The surface covered by the binder is a mostly helical face of RNA polymerase subunit sigma-24, whose sequence here may represent a single domain. Leucines and aromatic side chains form a nonpolar strip across this face, bordered by charged and polar groups. An 88-residue minibinder lays its second and third helices along it.

Target sequence: MHEGPKIGLQLVENLGKKNELDADYLFHATKADLLLRMGDSHNAEAPYHQAISLSENVRETEFLRIKLEEVSNHRLVH

Starting binder sequence: SAADIAKKIADEAQEILDSFPPDDDPDIIQYIRRVVRFIKKLLKIIKKKEKEAEGGDPIIIAEIGLLLQMAKSALSRAKEITYLARNN

This is the structural model for those sequences.
């Protein structure tokens, strides 16, 4: 509705850098969730992929793939 | 306060972790433990930024809101993964 997704993305990226959060897959997963809740499903795909790439936990990657599929299917319908 | 809300979120994540029997799925337990640690890390950052926000800086206030939203998201993920593990 406003410019929120773009400004919010910049702030999240800055927070990740300043606080060394961007190596943690949970940072990327929560970033993706935030973008999706803001209605920016297109920009949510990359951080879900990054979280999968950084995760060493089988249960986490299974869940992330389900979320990524949901985001991809949402794009196909729209 | 945002710190109070984040503390409650961390406590709730800890309760989820504590609800697992010790011989349950170690990958789930490890994941939830990481969620607890991540939320506690966010709480520390929120506390620091709340002191900085006493000057009314709108960017710091927005950062606190985002950190709180991230903590809420991490808790929601822990709940969803716990649900999936128990229904598979």
């Amino acid at each position: 509705m406003h410019e929120g997704p773009k400004i919010g993305l910049q702030l999240v990226e800055n927070l990740g850098k300043k606080n060394e959060l961007d190596a943690d897959y949970l940072f990327h997963a929560t970033k993706a969730d935030l973008l999706l809740r803001m209605g920016d499903s297109h920009n949510a795909e990359a951080p879900y992929h990054q979280a999968i790439s950084l995760s060493e936990n089988v249960r986490e990657t299974e869940f992330l793939r389900i979320k990524l599929e949901e985001v991809s299917n949402h794009r196909l319908v729209h | 306060s945002a710190a109070d809300i984040a503390k409650k979120i961390a406590d709730e994540a800890q309760e989820i972790l504590d609800s697992f029997p010790p011989d349950d799925d170690p990958d789930i337990i490890q994941y939830i433990r990481r969620v607890v640690r991540f939320i506690k890390k966010l709480l520390k950052i929120i506390k620091k930024k709340e002191k900085e926000a006493e000057g009314g800086d709108p960017i710091i206030i927005a950062e606190i809101g985002l950190l709180l939203q991230m903590a809420k998201s991490a808790l929601s993920r822990a709940k969803e993964i716990t649900y999936l593990a128990r229904n598979n």

All structures and outcomes here are computed predictions, not measurements, and real binding may differ. Each variant is built on the running best, initially the starting binder, and compared with it. Mutations always refer to the binder.

The first variant carries K41L, in helix 2, where the lysine rests against target L21. Predicted binding is about the same, and the starting binder remains the running best. The new leucine also touches L21, although binder L42 loses its contact there. A leucine can probably stand in for the hydrocarbon stem of lysine without adding much.

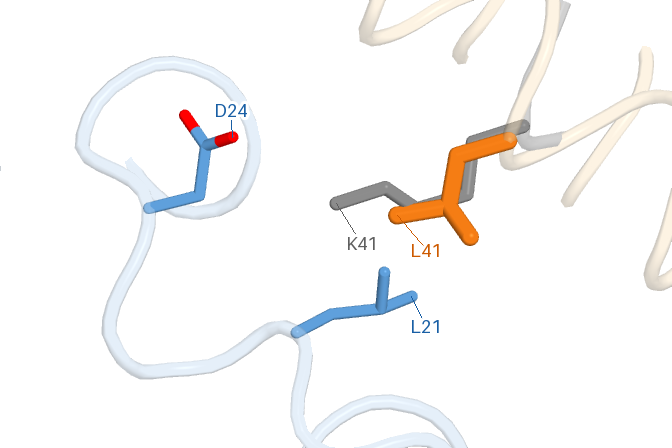
Binder mutation K41L beside target L21 and D24, with the old side chain in gray, the new one in orange and target residues in blue. Each close-up shows one of several predicted models, with close polar atoms joined by dashes; some don't hold up in repeat predictions, and the text doesn't count them.

Next, V35N and M70L come together. Binder V35, in helix 2, touches target L26, while M70, in helix 3, lies against target F27 and T30. The modelled interaction hardly changes, and neither mutation is kept. The asparagine still meets L26, and the leucine retains T30 but loses F27, suggesting some latitude at both positions.

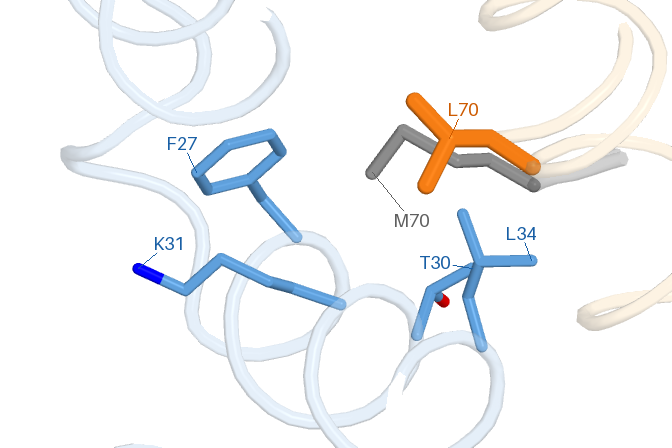
M70L with target F27, T30, K31 and L34.

Another pairing is R34D with L66I. The helix 2 arginine leans on target Y25, and the helix 3 leucine sits among target L11, V12 and L15. This variant is predicted to bind better and becomes the running best, with both mutations carried forward. The aspartate adds a hydrogen bond to Y25, the isoleucine keeps the same nonpolar partners, and binder M70 now reaches target K31. Either the hydrogen bond or adjusted packing could be responsible; the two mutations cannot be credited separately.

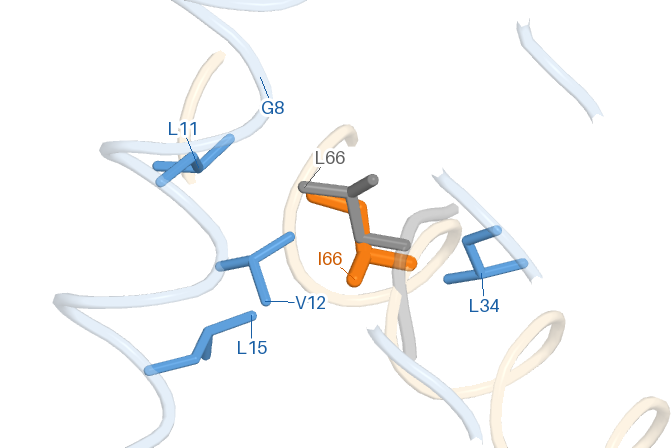
L66I with target G8, L11, V12, L15 and L34.

I45L moves the branch point of a helix 2 side chain that contacts target N19 and L21. It is computed to be neutral, so isoleucine stays. The leucine keeps only N19. Elsewhere, binder R37 gains a salt bridge to target D24 and binder R77 leaves target F63, so small gains and losses may cancel.

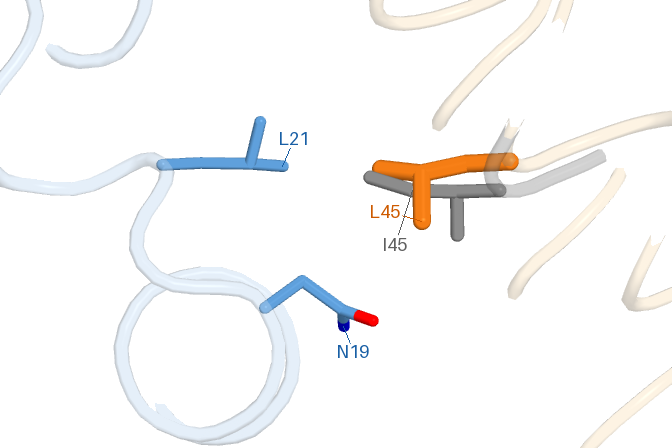
I45L beside target N19 and L21.

Now consider M70W with I81R, both in helix 3. In the running best, the methionine contacts target F27, T30, K31 and L34, while the isoleucine only grazes target E60. Binding is predicted to stay level, and the pair is set aside. The tryptophan trades F27 for target V12. The arginine meets target F63 and forms a salt bridge with E60, but binder R77 loses its own bridge to that glutamate. This looks like an exchange of contacts with no net benefit.

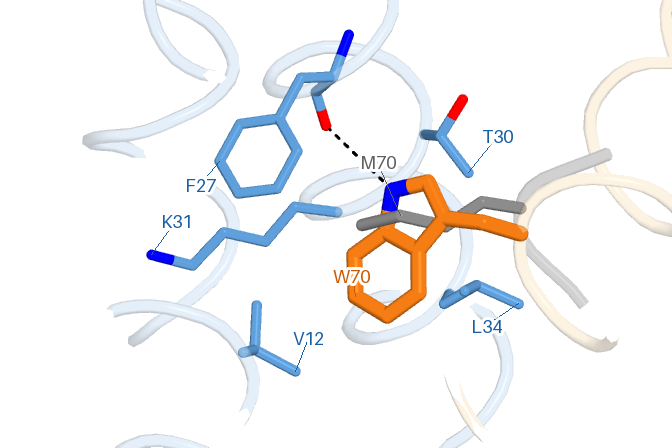
M70W among target V12, F27, T30, K31 and L34.

The following variant combines F38R with M70L. Binder F38, in helix 2, sets its ring against target D24, L26 and F27, and M70 has the partners just described. The modelled interaction gets much weaker, leaving the running best in place. The arginine forms a salt bridge with D24 and still touches L26 but loses F27, while the leucine keeps only target T30. Binder K41 also loses a bridge to D24. Since M70L is tolerated in the earlier pairing, suspicion falls on F38R, plausibly because a charged group is a poor substitute for a ring beside nonpolar residues.

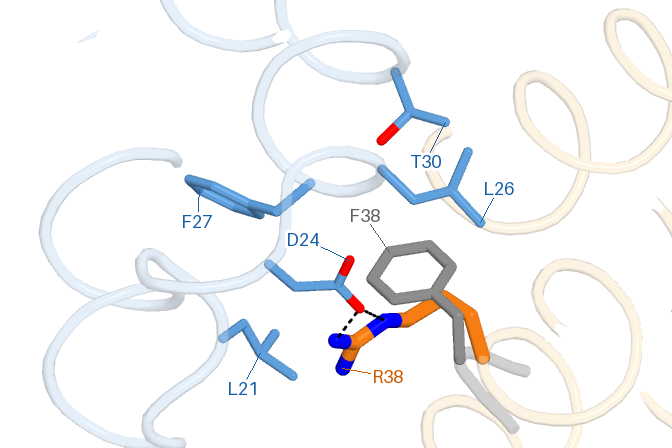
F38R with target L21, D24, L26, F27 and T30.

D34A and F38V shorten two helix 2 side chains: the aspartate that hydrogen bonds to target Y25, and the phenylalanine over target D24, L26 and F27. Together they are predicted to diminish binding sharply, and both are dropped. The alanine scarcely reaches the target, and the valine holds on to L26 alone. Valine is probably too small to cover this patch, although the missing hydrogen bond may share the blame.

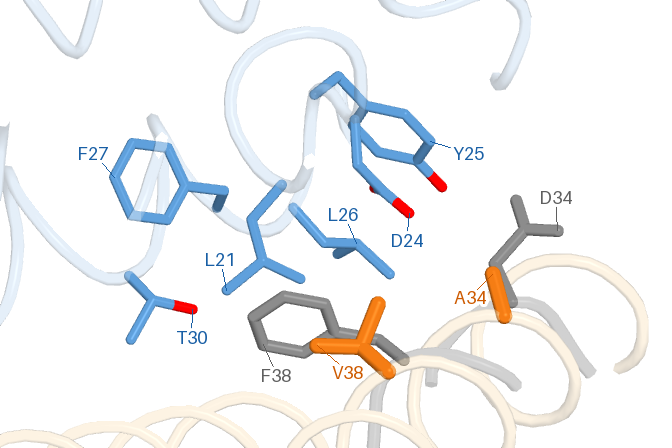
F38V and D34A with target L21, D24, Y25, L26, F27 and T30.

In helix 3, Q69K is paired with A74K. The glutamine lies against target L34, and the alanine just brushes target T30. The variant is predicted to bind about as well as the running best and does not replace it. Binder K69 largely lets go of L34, while K74 extends to target L26 and T30. Binder V35 and S73 lose their respective contacts with those residues, so K74 may simply take over surface already covered.

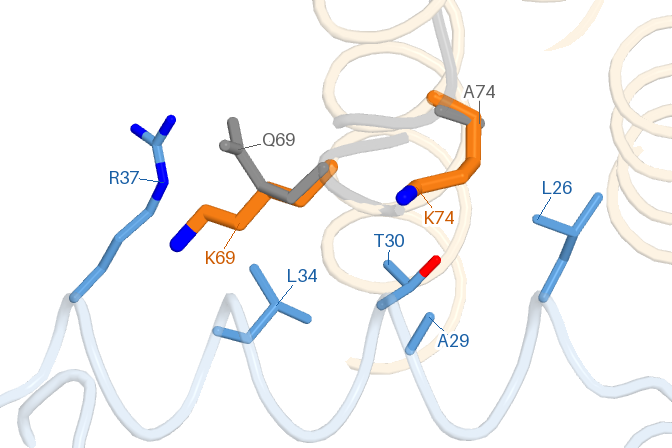
A74K and Q69K with target L26, A29, T30, L34 and R37.

I28L alters a residue near the start of helix 2 that rests on target R59. The modelled interaction holds steady, and the mutation is not adopted. Leucine makes only glancing contact with R59, which suggests that this bit of packing contributes little.

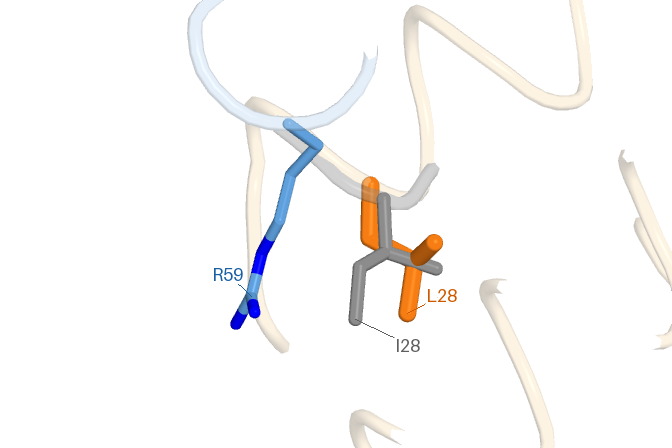
I28L beside target R59.

E63F puts an aromatic ring in helix 3, where the binder's glutamate touches target L11 and L15. The change is computed to be unfavorable, and glutamate stays. The ring contacts only L15, binder I66 loses that same leucine, and binder F38 and L42 lose target D24 and L21, respectively. The bulky ring may disturb the surrounding fit: nonpolar neighbors do not guarantee that a more hydrophobic residue will help.

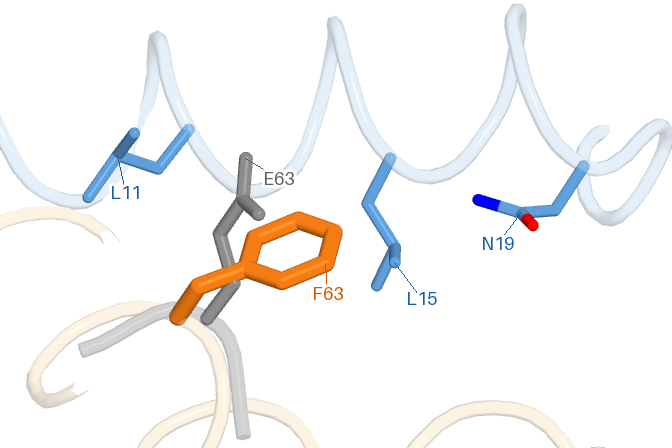
Binder mutation E63F with target L11, L15 and N19.

Back in helix 2, D27A accompanies F38M. The aspartate touches target R59 and makes a backbone hydrogen bond to target N57, while the phenylalanine covers target D24, L26 and F27. This variant is predicted to bind worse and is discarded. Alanine preserves the aspartate's contacts, whereas methionine settles on target L26 and T30, away from D24 and F27. Loss of the ring is the likelier cause, since every replacement of F38 so far gives up F27 and fares poorly, though each comes with a second mutation.

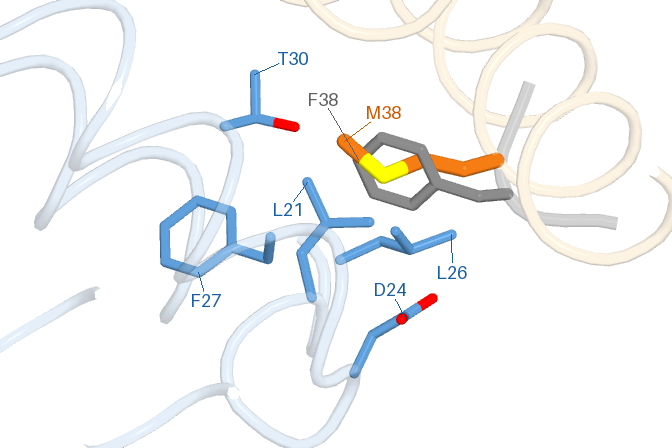
F38M with target L21, D24, L26, F27 and T30.

Q69E and E80I change helix 3 residues that contact target L34 and F63, respectively. Their combined effect is computed to be neutral, so the running best stands. Both new side chains keep those partners, and binder E69 adds a salt bridge to target R37. Such a bridge may earn little because its charges must give up favorable interactions with water.

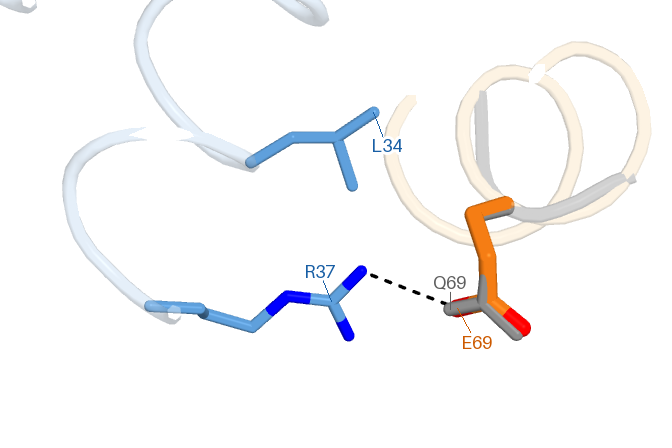
Q69E beside target L34 and R37.

Y31S replaces a large helix 2 ring, lying against target Y25, L26 and E60, with a small polar side chain. The mutation is predicted to boost binding and joins the running best. Serine gives up the ring's packing and hydrogen bonds to E60, while binder D27 gains packing against target N57. A compact hydroxyl may suit this glutamate and let the start of the helix settle more comfortably. With no companion mutation, the gain belongs to Y31S.

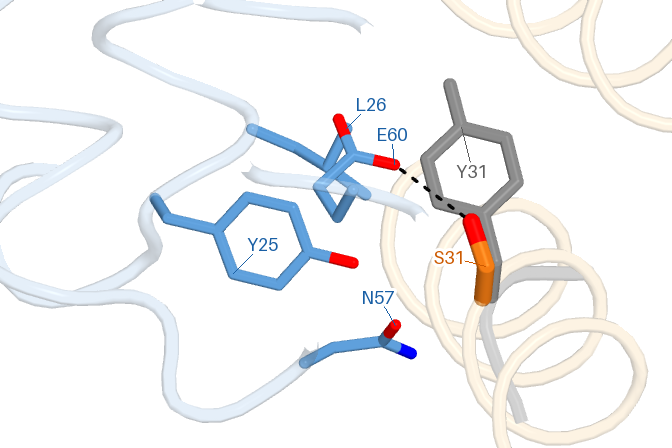
Y31S with target Y25, L26, N57 and E60.

R37T removes a helix 2 arginine that forms a salt bridge with target D24. There is no appreciable change in predicted binding, and arginine is retained. Threonine makes no lasting contact with the target, so the bridge appears dispensable.

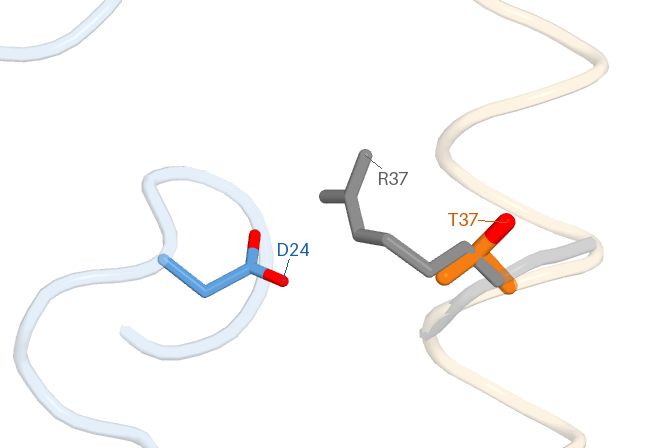
R37T beside target D24.

I28L is now combined with D34R. Binder I28 rests on target R59, and D34 both touches and hydrogen bonds to target Y25. The modelled interaction gets stronger, and both mutations enter the running best. The leucine again scarcely meets R59. The restored arginine forms a salt bridge with target E60, which binder R77 relinquishes; binder D27 shifts from R59 to target V58, and binder A85 picks up R59. Because I28L alone is neutral in an earlier background, arginine is the likelier contributor, though it is not isolated here. Perhaps the small serine at binder position 31 opens a path to E60 that tyrosine blocks in the starting binder.

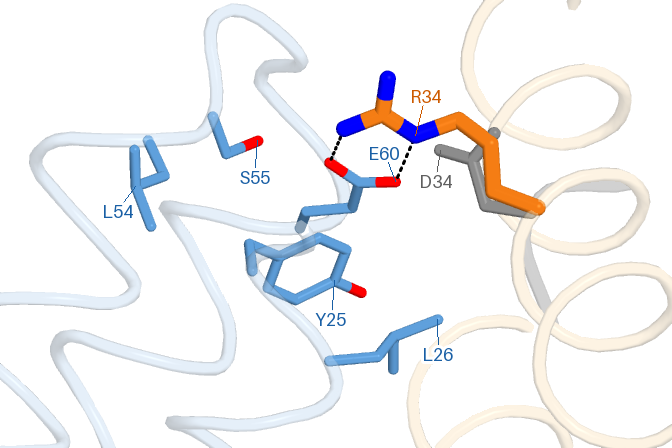
D34R with target Y25, L26, L54, S55 and E60.

D27A, on its own, trims the aspartate that now touches target V58 and makes a backbone hydrogen bond to target N57. The variant is predicted to bind neither better nor worse and is not carried forward. Alanine loses V58 but keeps the hydrogen bond, as one would expect if that bond needs only the binder's main chain.

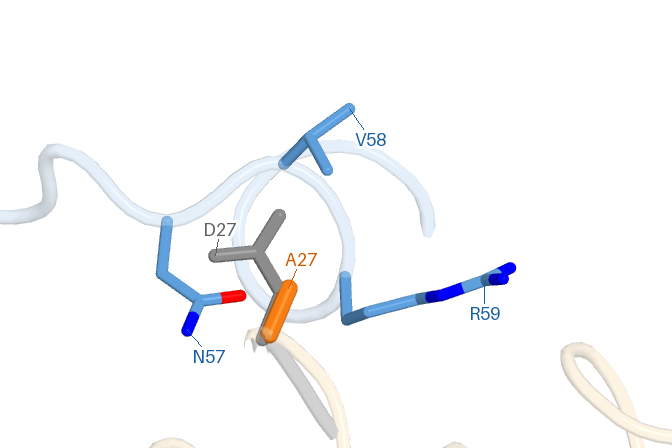
D27A with target N57, V58 and R59.

D27Y enlarges the same residue beside target N57 and V58, while I45Q places an amide where isoleucine contacts target N19 and L21. The modelled interaction is essentially unchanged, and so the running best stays. Tyrosine keeps the backbone hydrogen bond and lies against N57 and V58, and glutamine retains only N19. Both positions seem permissive, although opposing effects could be hidden within the pair.

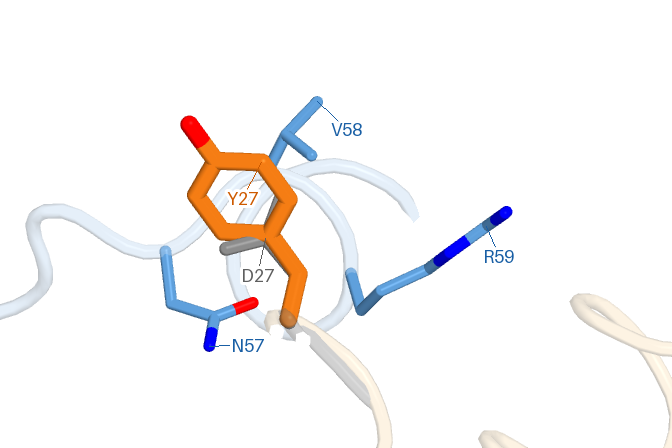
D27Y with target N57, V58 and R59.

The best design overall carries I28L, Y31S and L66I, with position 34 back at its original arginine. It is predicted to bind far better than the starting binder, and its interface is modelled with confidence.

Final binder sequence: SAADIAKKIADEAQEILDSFPPDDDPDLIQSIRRVVRFIKKLLKIIKKKEKEAEGGDPIIIAEIGILLQMAKSALSRAKEITYLARNN

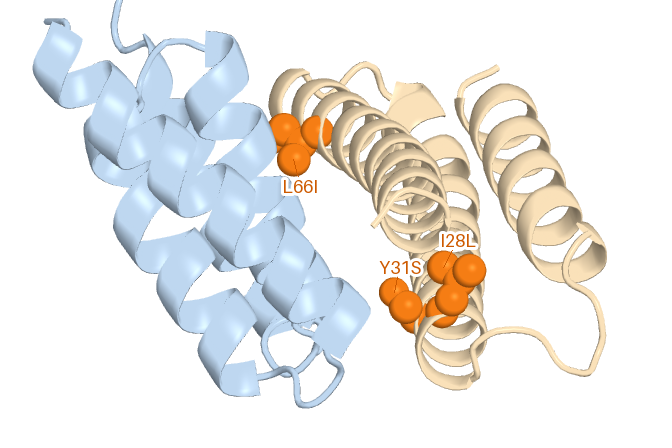
The whole final complex, with the target in pale blue, the binder in pale orange and the side chains that differ from the start as orange spheres.

What, then, does this target want from a binder? Over the nonpolar strip, the predictions favor phenylalanine at binder position 38, covering target L26 and F27. Alongside it, a branched aliphatic residue at binder position 66 meets target L11, V12 and L15, and a sizable hydrophobic residue at position 70 covers target T30. Around target E60, they favor a small hydrogen bond donor, serine, at binder position 31, and in its company a long, positively charged arginine at 34.

Other contacts complete the modelled interface, although no variant tests them directly. Binder D25 pairs with target R59, binder Q30 hydrogen bonds to target N57, binder S73 and R77 engage target D33, and binder L84 lies against target F63. Binder positions 27, 28, 37, 41, 45 and 69 appear to accept the alternatives tried.

The predictions argue against replacing the ring at binder position 38 with a charged, small or flexible side chain, and against bulky aromatics at binder positions 31 and 63. They also give little reason to add salt bridges to target D24 or R37 for their own sake. They favor keeping the nonpolar packing intact and choosing polar side chains together with their neighbors.